A tyrosine set among positively charged side chains marks this site on the target, the minor capsid protein of Companilactobacillus. A 75-residue minibinder lays its second and third helices across the site. All structures and binding outcomes here are computed, and none has been tested experimentally.

Target sequence: MASRSLDLDERVANFINDHLDLPAELVMGEPSMHGSSVAYVMRPLQKYKVYFDGRKKRTFSFDIQAKCPFWLDAINILNAINELMENAKSFQLKSNNGSFQFTRAEMTHSPSFAANVTDNLDVVTGNSAGDNVFAIYIASFEVTAIITK

Starting binder, the first running best: NSKEYIEALKIRLELIRKAAGDDPELAKKARELKEDIYDLEALLDDIAYYEKNGETKEAKANKEHLQVILAYNLQ

Co-folded model of the target and the binder:
Amino acid sequence: MASRSLDLDERVANFINDHLDLPAELVMGEPSMHGSSVAYVMRPLQKYKVYFDGRKKRTFSFDIQAKCPFWLDAINILNAINELMENAKSFQLKSNNGSFQFTRAEMTHSPSFAANVTDNLDVVTGNSAGDNVFAIYIASFEVTAIITK
Amino acid sequence: NSKEYIEALKIRLELIRKAAGDDPELAKKARELKEDIYDLEALLDDIAYYEKNGETKEAKANKEHLQVILAYNLQ
């Protein structure tokens, strides 16, 4: 009834973590500095429609970064997330506080190479461990939801 | 009947697409209508799910949402 914090990004992250066996739990923000990681990065909102009763349809964008020692695993993670999100039903992605109703998600940019990184640079020797080289791939998604006032 | 109204909106969508050509305003109208038709069909699925599982408050909220989208597009 009163103003509520929008929990859409939390629910999307939880939905992905609950339905996929990721090498590390997906986190909001930047990927882990150590080991494999999967990170969810929100981007500015672009679209907005208001219905006659004041309900708003909004589309949110986010990127998912997958960091893995083998590049194909990163791509497979991003494609698995896409398959999950494309098939998601509103009742699987309910807001915990009633702030939104999810309607759909789609991948807007296919997995693409972003970087190779090392987990730790040895500050004494300056060497990176070759067996700790990770590929980072990024995919972009949109989620559309109805926002309640 | 909500299903009949949704089918009428699908017919309207095709008419707008045929008329749009290179007109960016009609193309935008078609995209927005297509998105609402998708949402209406998803809402019907959600309503069926909630009714099957006895979640009457959620079913009612989704029926109200469906009517809001229909009213927007039929008027």
């Amino acid at each position: 009834m009163a103003s509520r914090s929008l929990d859409l990004d939390e629910r999307v992250a939880n939905f992905i973590n609950d339905h996929l066996d990721l090498p590390a739990e997906l986190v909001m923000g930047e990927p882990s500095m150590h080991g494999s990681s999967v990170a969810y990065v929100m981007r500015p909102l672009q679209k907005y429609k208001v219905y006659f009763d004041g309900r708003k349809k909004r589309t949110f964008s986010f990127d998912i970064q997958a960091k893995c020692p083998f590049w194909l695993d990163a791509i497979n993670i991003l494609n698995a997330i896409n398959e999950l999100m494309e098939n998601a039903k509103s009742f699987q992605l309910k807001s915990n506080n009633g702030s939104f109703q999810f309607t759909r998600a789609e991948m807007t940019h296919s997995p693409s190479f972003a970087a190779n990184v090392t987990d730790n640079l040895d500050v004494v020797t300056g060497n990176s461990a070759g067996d700790n080289v990770f590929a980072i791939y990024i995919a972009s998604f949109e989620v559309t939801a109805i926002i309640t006032k | 009947n909500s299903k009949e109204y949704i089918e009428a909106l699908k017919i309207r969508l095709e008419l707008i697409r045929k008329a749009a050509g290179d007109d960016p305003e009609l193309a935008k109208k078609a995209r927005e209508l297509k998105e609402d038709i998708y949402d209406l069909e998803a809402l019907l699925d959600d309503i069926a799910y909630y009714e099957k599982n006895g979640e009457t408050k959620e079913a009612k909220a989704n029926k109200e949402h469906l009517q809001v989208i229909l009213a927007y597009n039929l008027q």

## Mutant 1

Would Asp46Glu and Tyr72Lys change how the binder holds the target?

Result: Yes, predicted binding is weaker. Binder Asp46 originally hydrogen-bonds to target Ser90, and binder Tyr72 rests against target Lys49, Tyr51 and Phe52. The mutant cannot be placed reliably, so its contacts offer no explanation.

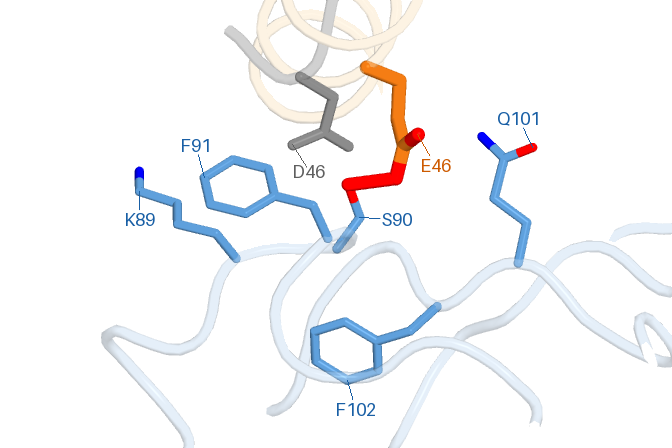
Asp46Glu near target Ser90 and Phe91, with the old side chain gray, the new one orange and target residues blue. In every panel, a dashed line is a polar contact in that particular model; the text follows the consensus of the predictions, so the two can differ.

## Mutant 2

Could you say whether Glu32Asp, Asp45Glu and His65Ala are favorable together?

Result: Yes, they are predicted to be favorable, and all carry forward. Glu45 keeps the salt bridge to target Lys89 and adds packing. Ala65 largely gives up histidine's contacts with target Arg55, Gln101 and Ile146, while binder Ala42 gains target Thr103, perhaps reflecting closer seating. Position 32 stays peripheral.

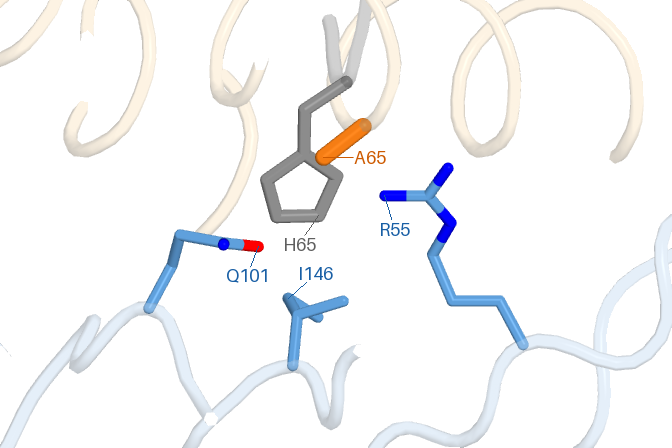
His65Ala beside target Arg55, Gln101 and Ile146.

## Mutant 3

How do Asp46Tyr, Glu58Gln, Ala65Gln and Tyr72Arg rate for binding?

Result: Harmful, the prediction suggests. The binder shifts. Tyr46 and Gln65 find hydrogen bonds to the target backbone, but Gln58 loses the salt bridge to target Lys94, and Arg72 abandons the packing around target Tyr51.

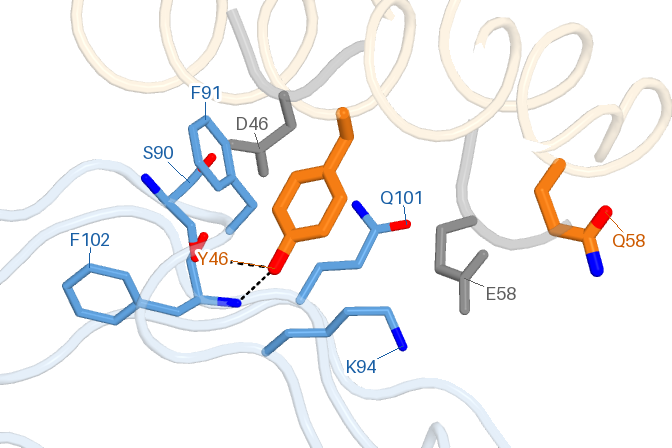
Asp46Tyr and Glu58Gln with target Ser90, Lys94 and Phe102.

## Mutant 4

Would you expect Tyr38Met and Asp46Ser to help the binder engage?

Result: Yes, they are expected to help greatly, and both join the running best. Met38 lies against target Arg104 as tyrosine does, while Ser46 only grazes target Ser90 and Phe91, the aspartate's partners. Removing a crowded charge may help, though the contacts do not readily explain the gain.

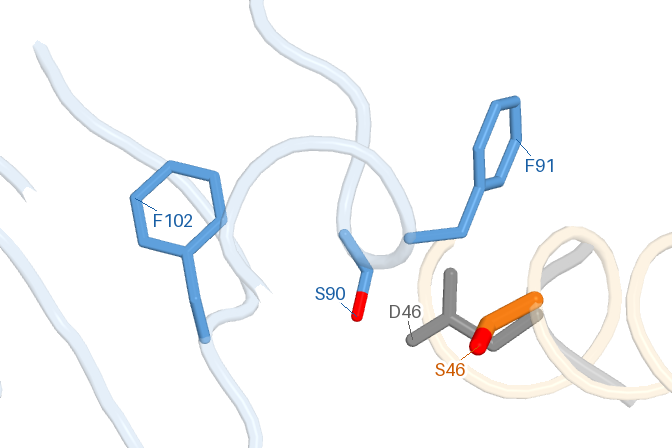
Asp46Ser beside target Ser90, Phe91 and Phe102.

## Mutant 5

Does the mutant with Glu35Asp and Glu45Asn bind less well than the running best?

Result: Yes, less well as modeled. Asp35 preserves the salt bridge to target Arg104, but the shorter, neutral Asn45 loses the one to target Lys89, a plausible cost.

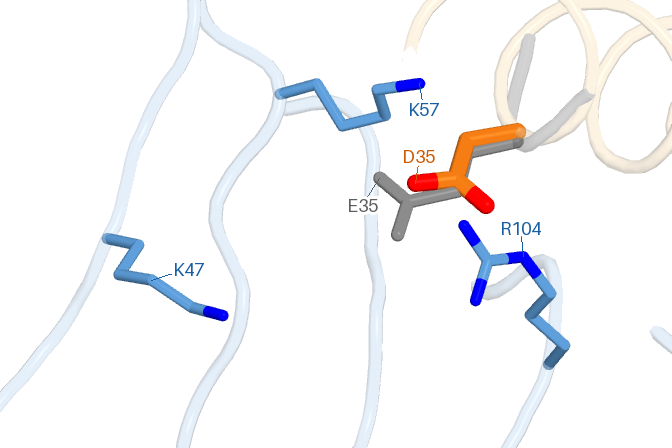
Glu35Asp near target Lys47, Lys57 and Arg104.

## Mutant 6

Would Ala48Asn, Lys52Ala, Asn62Met and Val68Ala alter binding?

Result: Yes, predicted binding is stronger, and this becomes the running best. Met62 packs against target Ser90 and Gln101, which asparagine hardly reaches. Ala68 keeps target Tyr51 but releases Asp53 and Arg55, and binder Ser46 gains hydrogen bonds to the target backbone. Positions 48 and 52 make no lasting contact. The fit may be snugger, but no single edit can be credited.

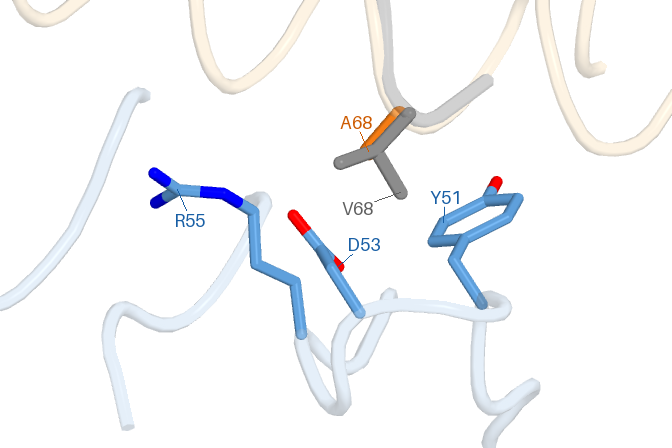
Val68Ala beside target Tyr51, Asp53 and Arg55.

## Mutant 7

Are Asp39Glu, Ala42Val, Tyr49Val and Ala68Gln a favorable combination?

Result: No, they are predicted to be very unfavorable. Glu39 keeps the salt bridge to target Arg104 but loses that to Lys57. Both valines retain their positions' partners, while Gln68 trades target Tyr51 for Asp53 and Arg55. Added bulk may unsettle the fit.

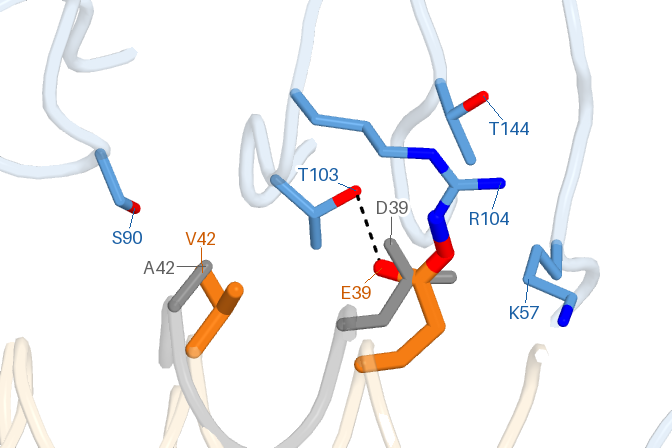
Asp39Glu and Ala42Val with target Lys57, Thr103 and Arg104.

## Mutant 8

How would you rate Ala65Tyr with Gln75Asn?

Result: Very harmful, by prediction. Tyr65 adds contact with target Arg55, while the shorter Asn75 nearly lets go of target Phe52. A ring at 65 may hold the helix away from the surface.

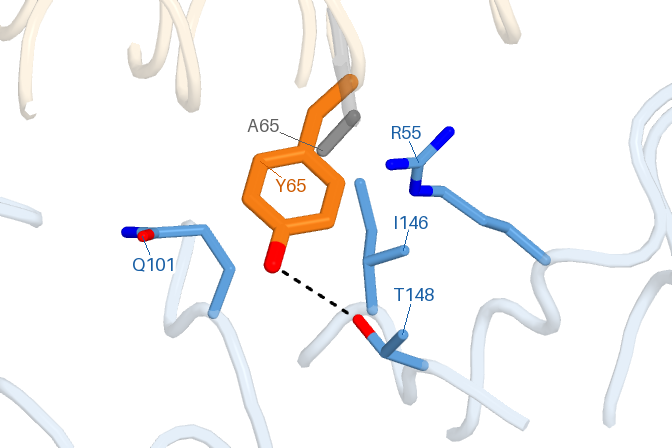
Ala65Tyr beside target Arg55, Gln101 and Ile146.

## Mutant 9

Should Asp36Glu, Ser46Glu and Ile69Trp help engagement?

Result: No, they are expected to hinder it severely. In the running best, these positions meet target Lys49 and Lys57, Ser90 and Phe91, and Tyr51 and Ile146, respectively. Every replacement is larger, so crowding is possible, but no dependable arrangement emerges to show it.

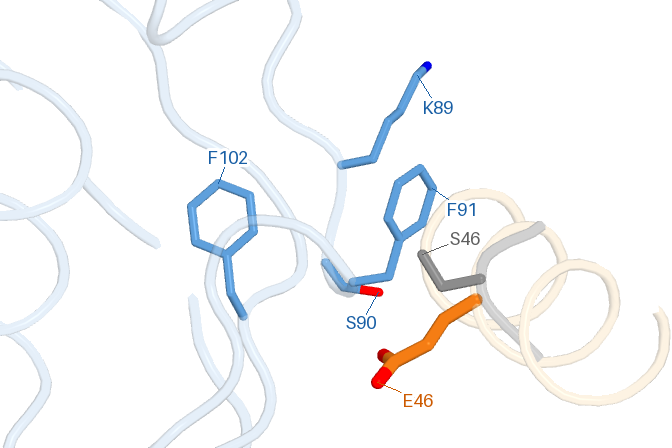
Ser46Glu near target Lys89, Ser90 and Phe91.

## Mutant 10

Is binding poorer with Leu43Tyr, Glu58Asp, Ala68Ile and Tyr72His?

Result: Yes, modeled binding is far poorer. Tyr43 hydrogen-bonds to target Thr103, but binder Asp39 loses its own bond there, suggesting competition. Asp58 still pairs with target Lys94, Ile68 adds target Asp53, and His72 retains only target Tyr51.

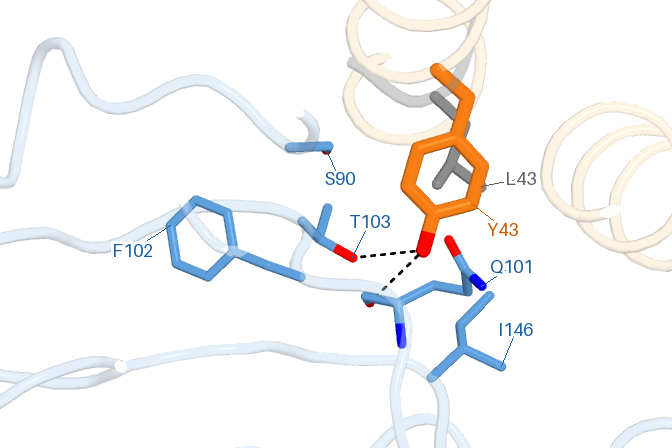
Leu43Tyr among target Gln101, Thr103 and Ile146.

## Mutant 11

Would Met38Glu and Ser46Gln make any difference to binding?

Result: Yes, predicted binding is much weaker, despite a new salt bridge from Glu38 to target Arg104. Gln46 loses serine's hold on target Phe91, and binder Met62 and Ala65 leave target Gln101, as though the longer side chain props the surfaces apart.

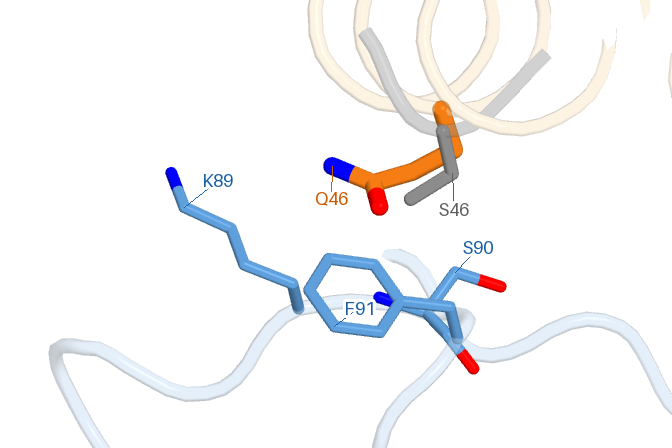
Ser46Gln beside target Lys89, Ser90 and Phe91.

## Mutant 12

Could you say whether Asp39Phe and Ala65Pro favor binding?

Result: No, the computed effect is strongly unfavorable. Phe39 lies against target Lys57 and Arg104 but cannot replace aspartate's salt bridges to them. Pro65 keeps alanine's contacts, though proline may strain the helix.

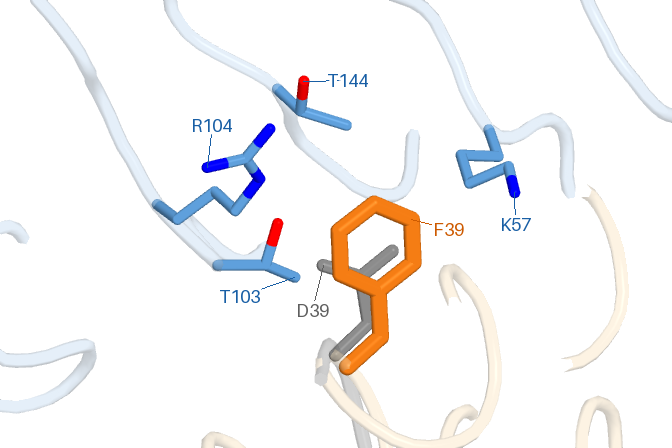
Asp39Phe among target Lys57, Thr103, Arg104 and Thr144.

## Mutant 13

How do Glu35Asp, Asp39Ser, Ala61Lys and Ile69Pro rate together?

Result: Very harmful, as modeled. Ser39 forfeits the salt bridges to target Lys57 and Arg104, although Asp35 picks them up. Pro69 loses target Ile146 and may distort its helix, while Lys61 finds no stable partner.

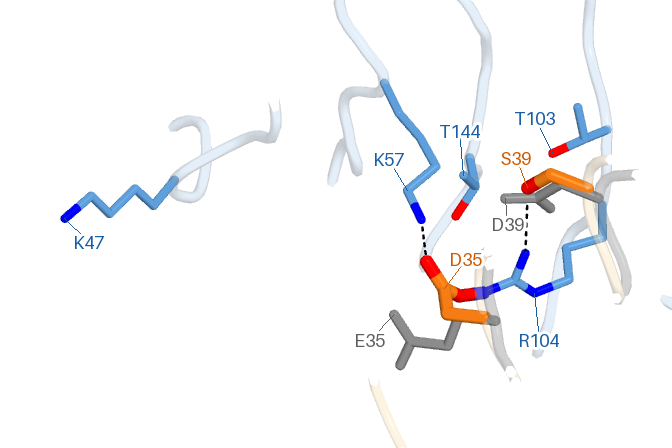
Asp39Ser and Glu35Asp with target Lys57, Thr103 and Arg104.

## Mutant 14

Would you expect Asp32Glu, Glu35Leu, Ala42Leu and Met62Phe to aid engagement?

Result: No, they are predicted to hinder it. Leu35 loses the salt bridge to target Lys47, which may outweigh Leu42's added contact with target Arg104. Phe62 keeps methionine's partners, and position 32 remains marginal.

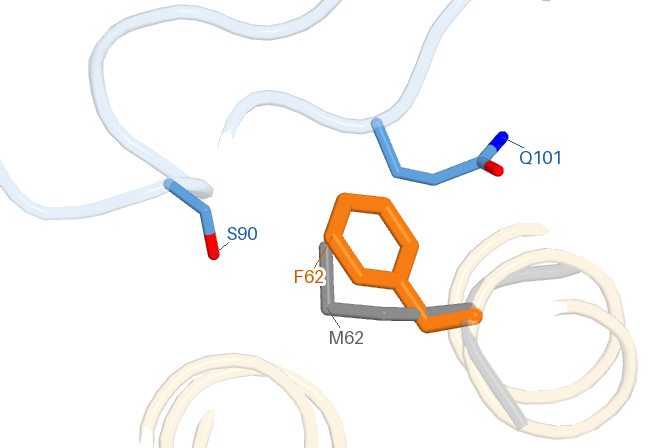
Met62Phe beside target Ser90 and Gln101.

## Mutant 15

Does the mutant with Leu43Ser and Ala68Ile bind less well?

Result: Yes, far less well by prediction. Ser43 loses leucine's packing against target Thr103, and Ile68 extends to target Asp53. Binder Ser46 also leaves target Phe91, suggesting a disturbance beyond the edited positions.

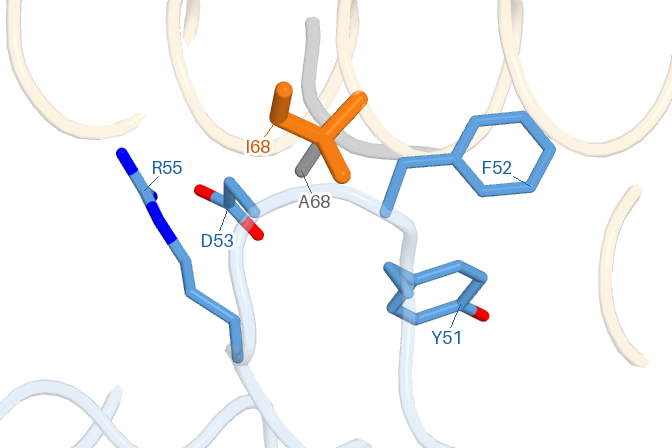
Ala68Ile near target Tyr51 and Asp53.

## Mutant 16

Would Glu35Tyr, Leu43Asn and Gln75Val change the binder's hold?

Result: Yes, the computed hold is much weaker. Tyr35 exchanges the salt bridge to target Lys47 for packing against Arg104, and polar Asn43 leaves target Thr103 to hydrogen-bond with Gln101. Either trade could be costly. Val75 still touches target Phe52.

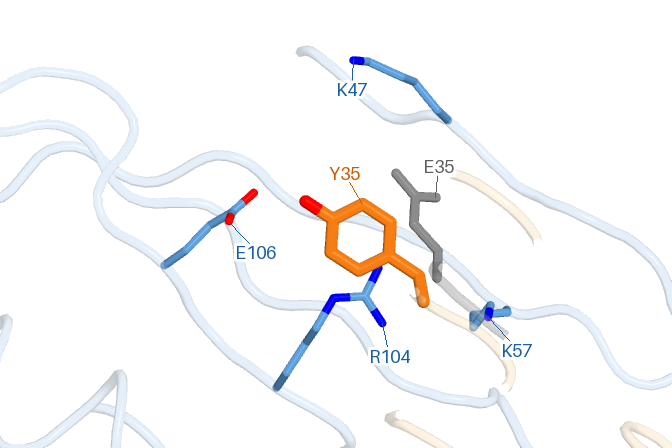
Glu35Tyr near target Lys47 and Arg104.

## Mutant 17

Are Asp36Tyr, Leu66Met and Tyr72Phe favorable edits?

Result: No, together they are predicted to be highly unfavorable. Phe72 preserves tyrosine's packing, and position 66 stays off the interface. Tyr36 loses the salt bridges to target Lys49 and Lys57 and the hydrogen bond to Tyr51, the likeliest cost.

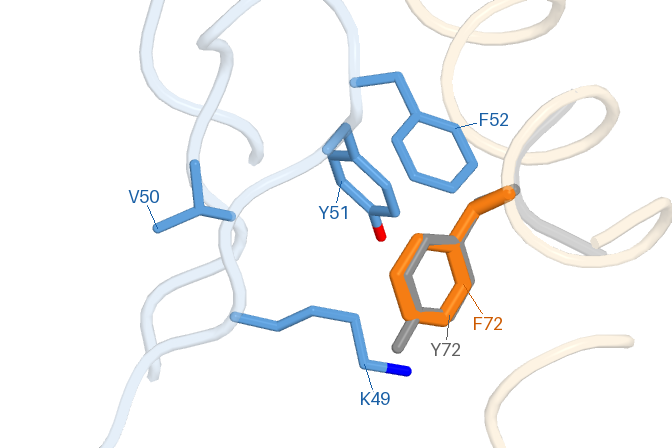
Tyr72Phe against target Lys49, Tyr51 and Phe52.

## Mutant 18

How would you rate Glu35Asp, Asp36Glu and Tyr49Asn?

Result: Roughly neutral in the prediction, so the running best stands. Asp35 switches from target Lys47 to Arg104, Glu36 keeps aspartate's partners, and Asn49 still meets target Phe91. Charge seems to matter more than length at 35 and 36.

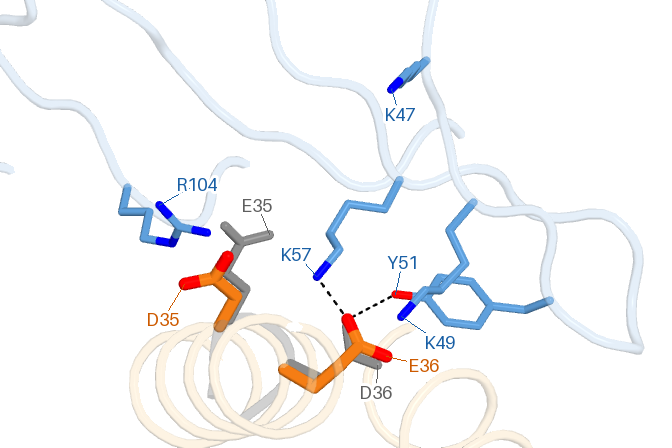
Asp36Glu and Glu35Asp with target Lys47, Lys49, Lys57 and Arg104.

## Mutant 19

Do Ala42Leu, Leu43Tyr and Tyr49Trp weaken binding?

Result: Yes, predicted binding falls sharply. Leu42 and Trp49 keep their positions' partners, and Tyr43 adds hydrogen bonds to target Gln101 and Thr103. Binder Met38, Asp39 and Ala65 all lose contacts, however, suggesting that the extra bulk displaces them.

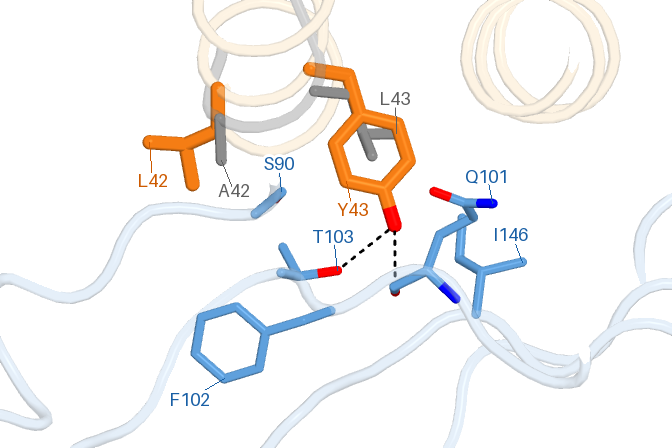
Leu43Tyr and Ala42Leu with target Gln101, Thr103 and Ile146.

## What does this target want from a binder?

The best design overall is mutant 6, predicted to bind far better than the start. It carries Glu32Asp, Tyr38Met, Asp45Glu, Asp46Ser, Ala48Asn, Lys52Ala, Asn62Met, His65Ala and Val68Ala.

Final sequence: NSKEYIEALKIRLELIRKAAGDDPELAKKARDLKEDIMDLEALLESINYYEANGETKEAKAMKEALQAILAYNLQ

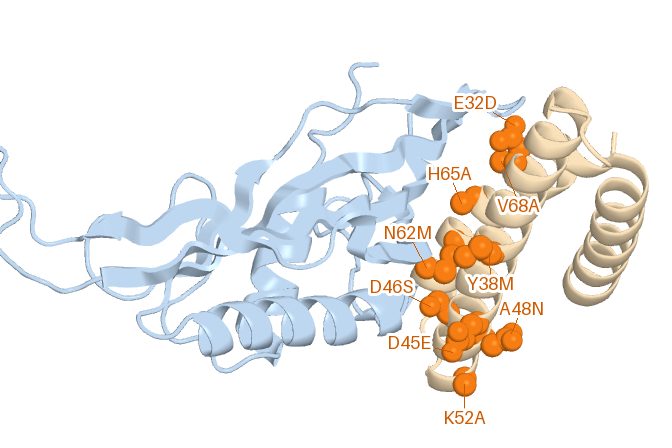
The final complex, with the target pale blue, the binder pale orange and side chains that differ from the start as orange spheres.

Because edits always come in groups, each positional preference is an inference. The predictions favor binder acids facing the target's positive charges: either acid at 35 and 36, aspartate at 39 for target Lys57 and Arg104, and glutamates at 45 and 58 for target Lys89 and Lys94.

They also favor moderate nonpolar packing, with binder Met38 on target Arg104, binder Leu43 on target Thr103 and binder Met62 on target Ser90 and Gln101. Binder Ile69 and an aromatic ring at 72 cover target Tyr51. Elsewhere, small binder residues fare best: serine at 46, bonding to the backbone of target Ser90 and Phe91, and alanine at 42, 65 and 68.

The predictions argue against enlarging those small residues, removing the acids, making position 43 polar or aromatic, or putting proline in the third helix, even when the edit brings new contacts.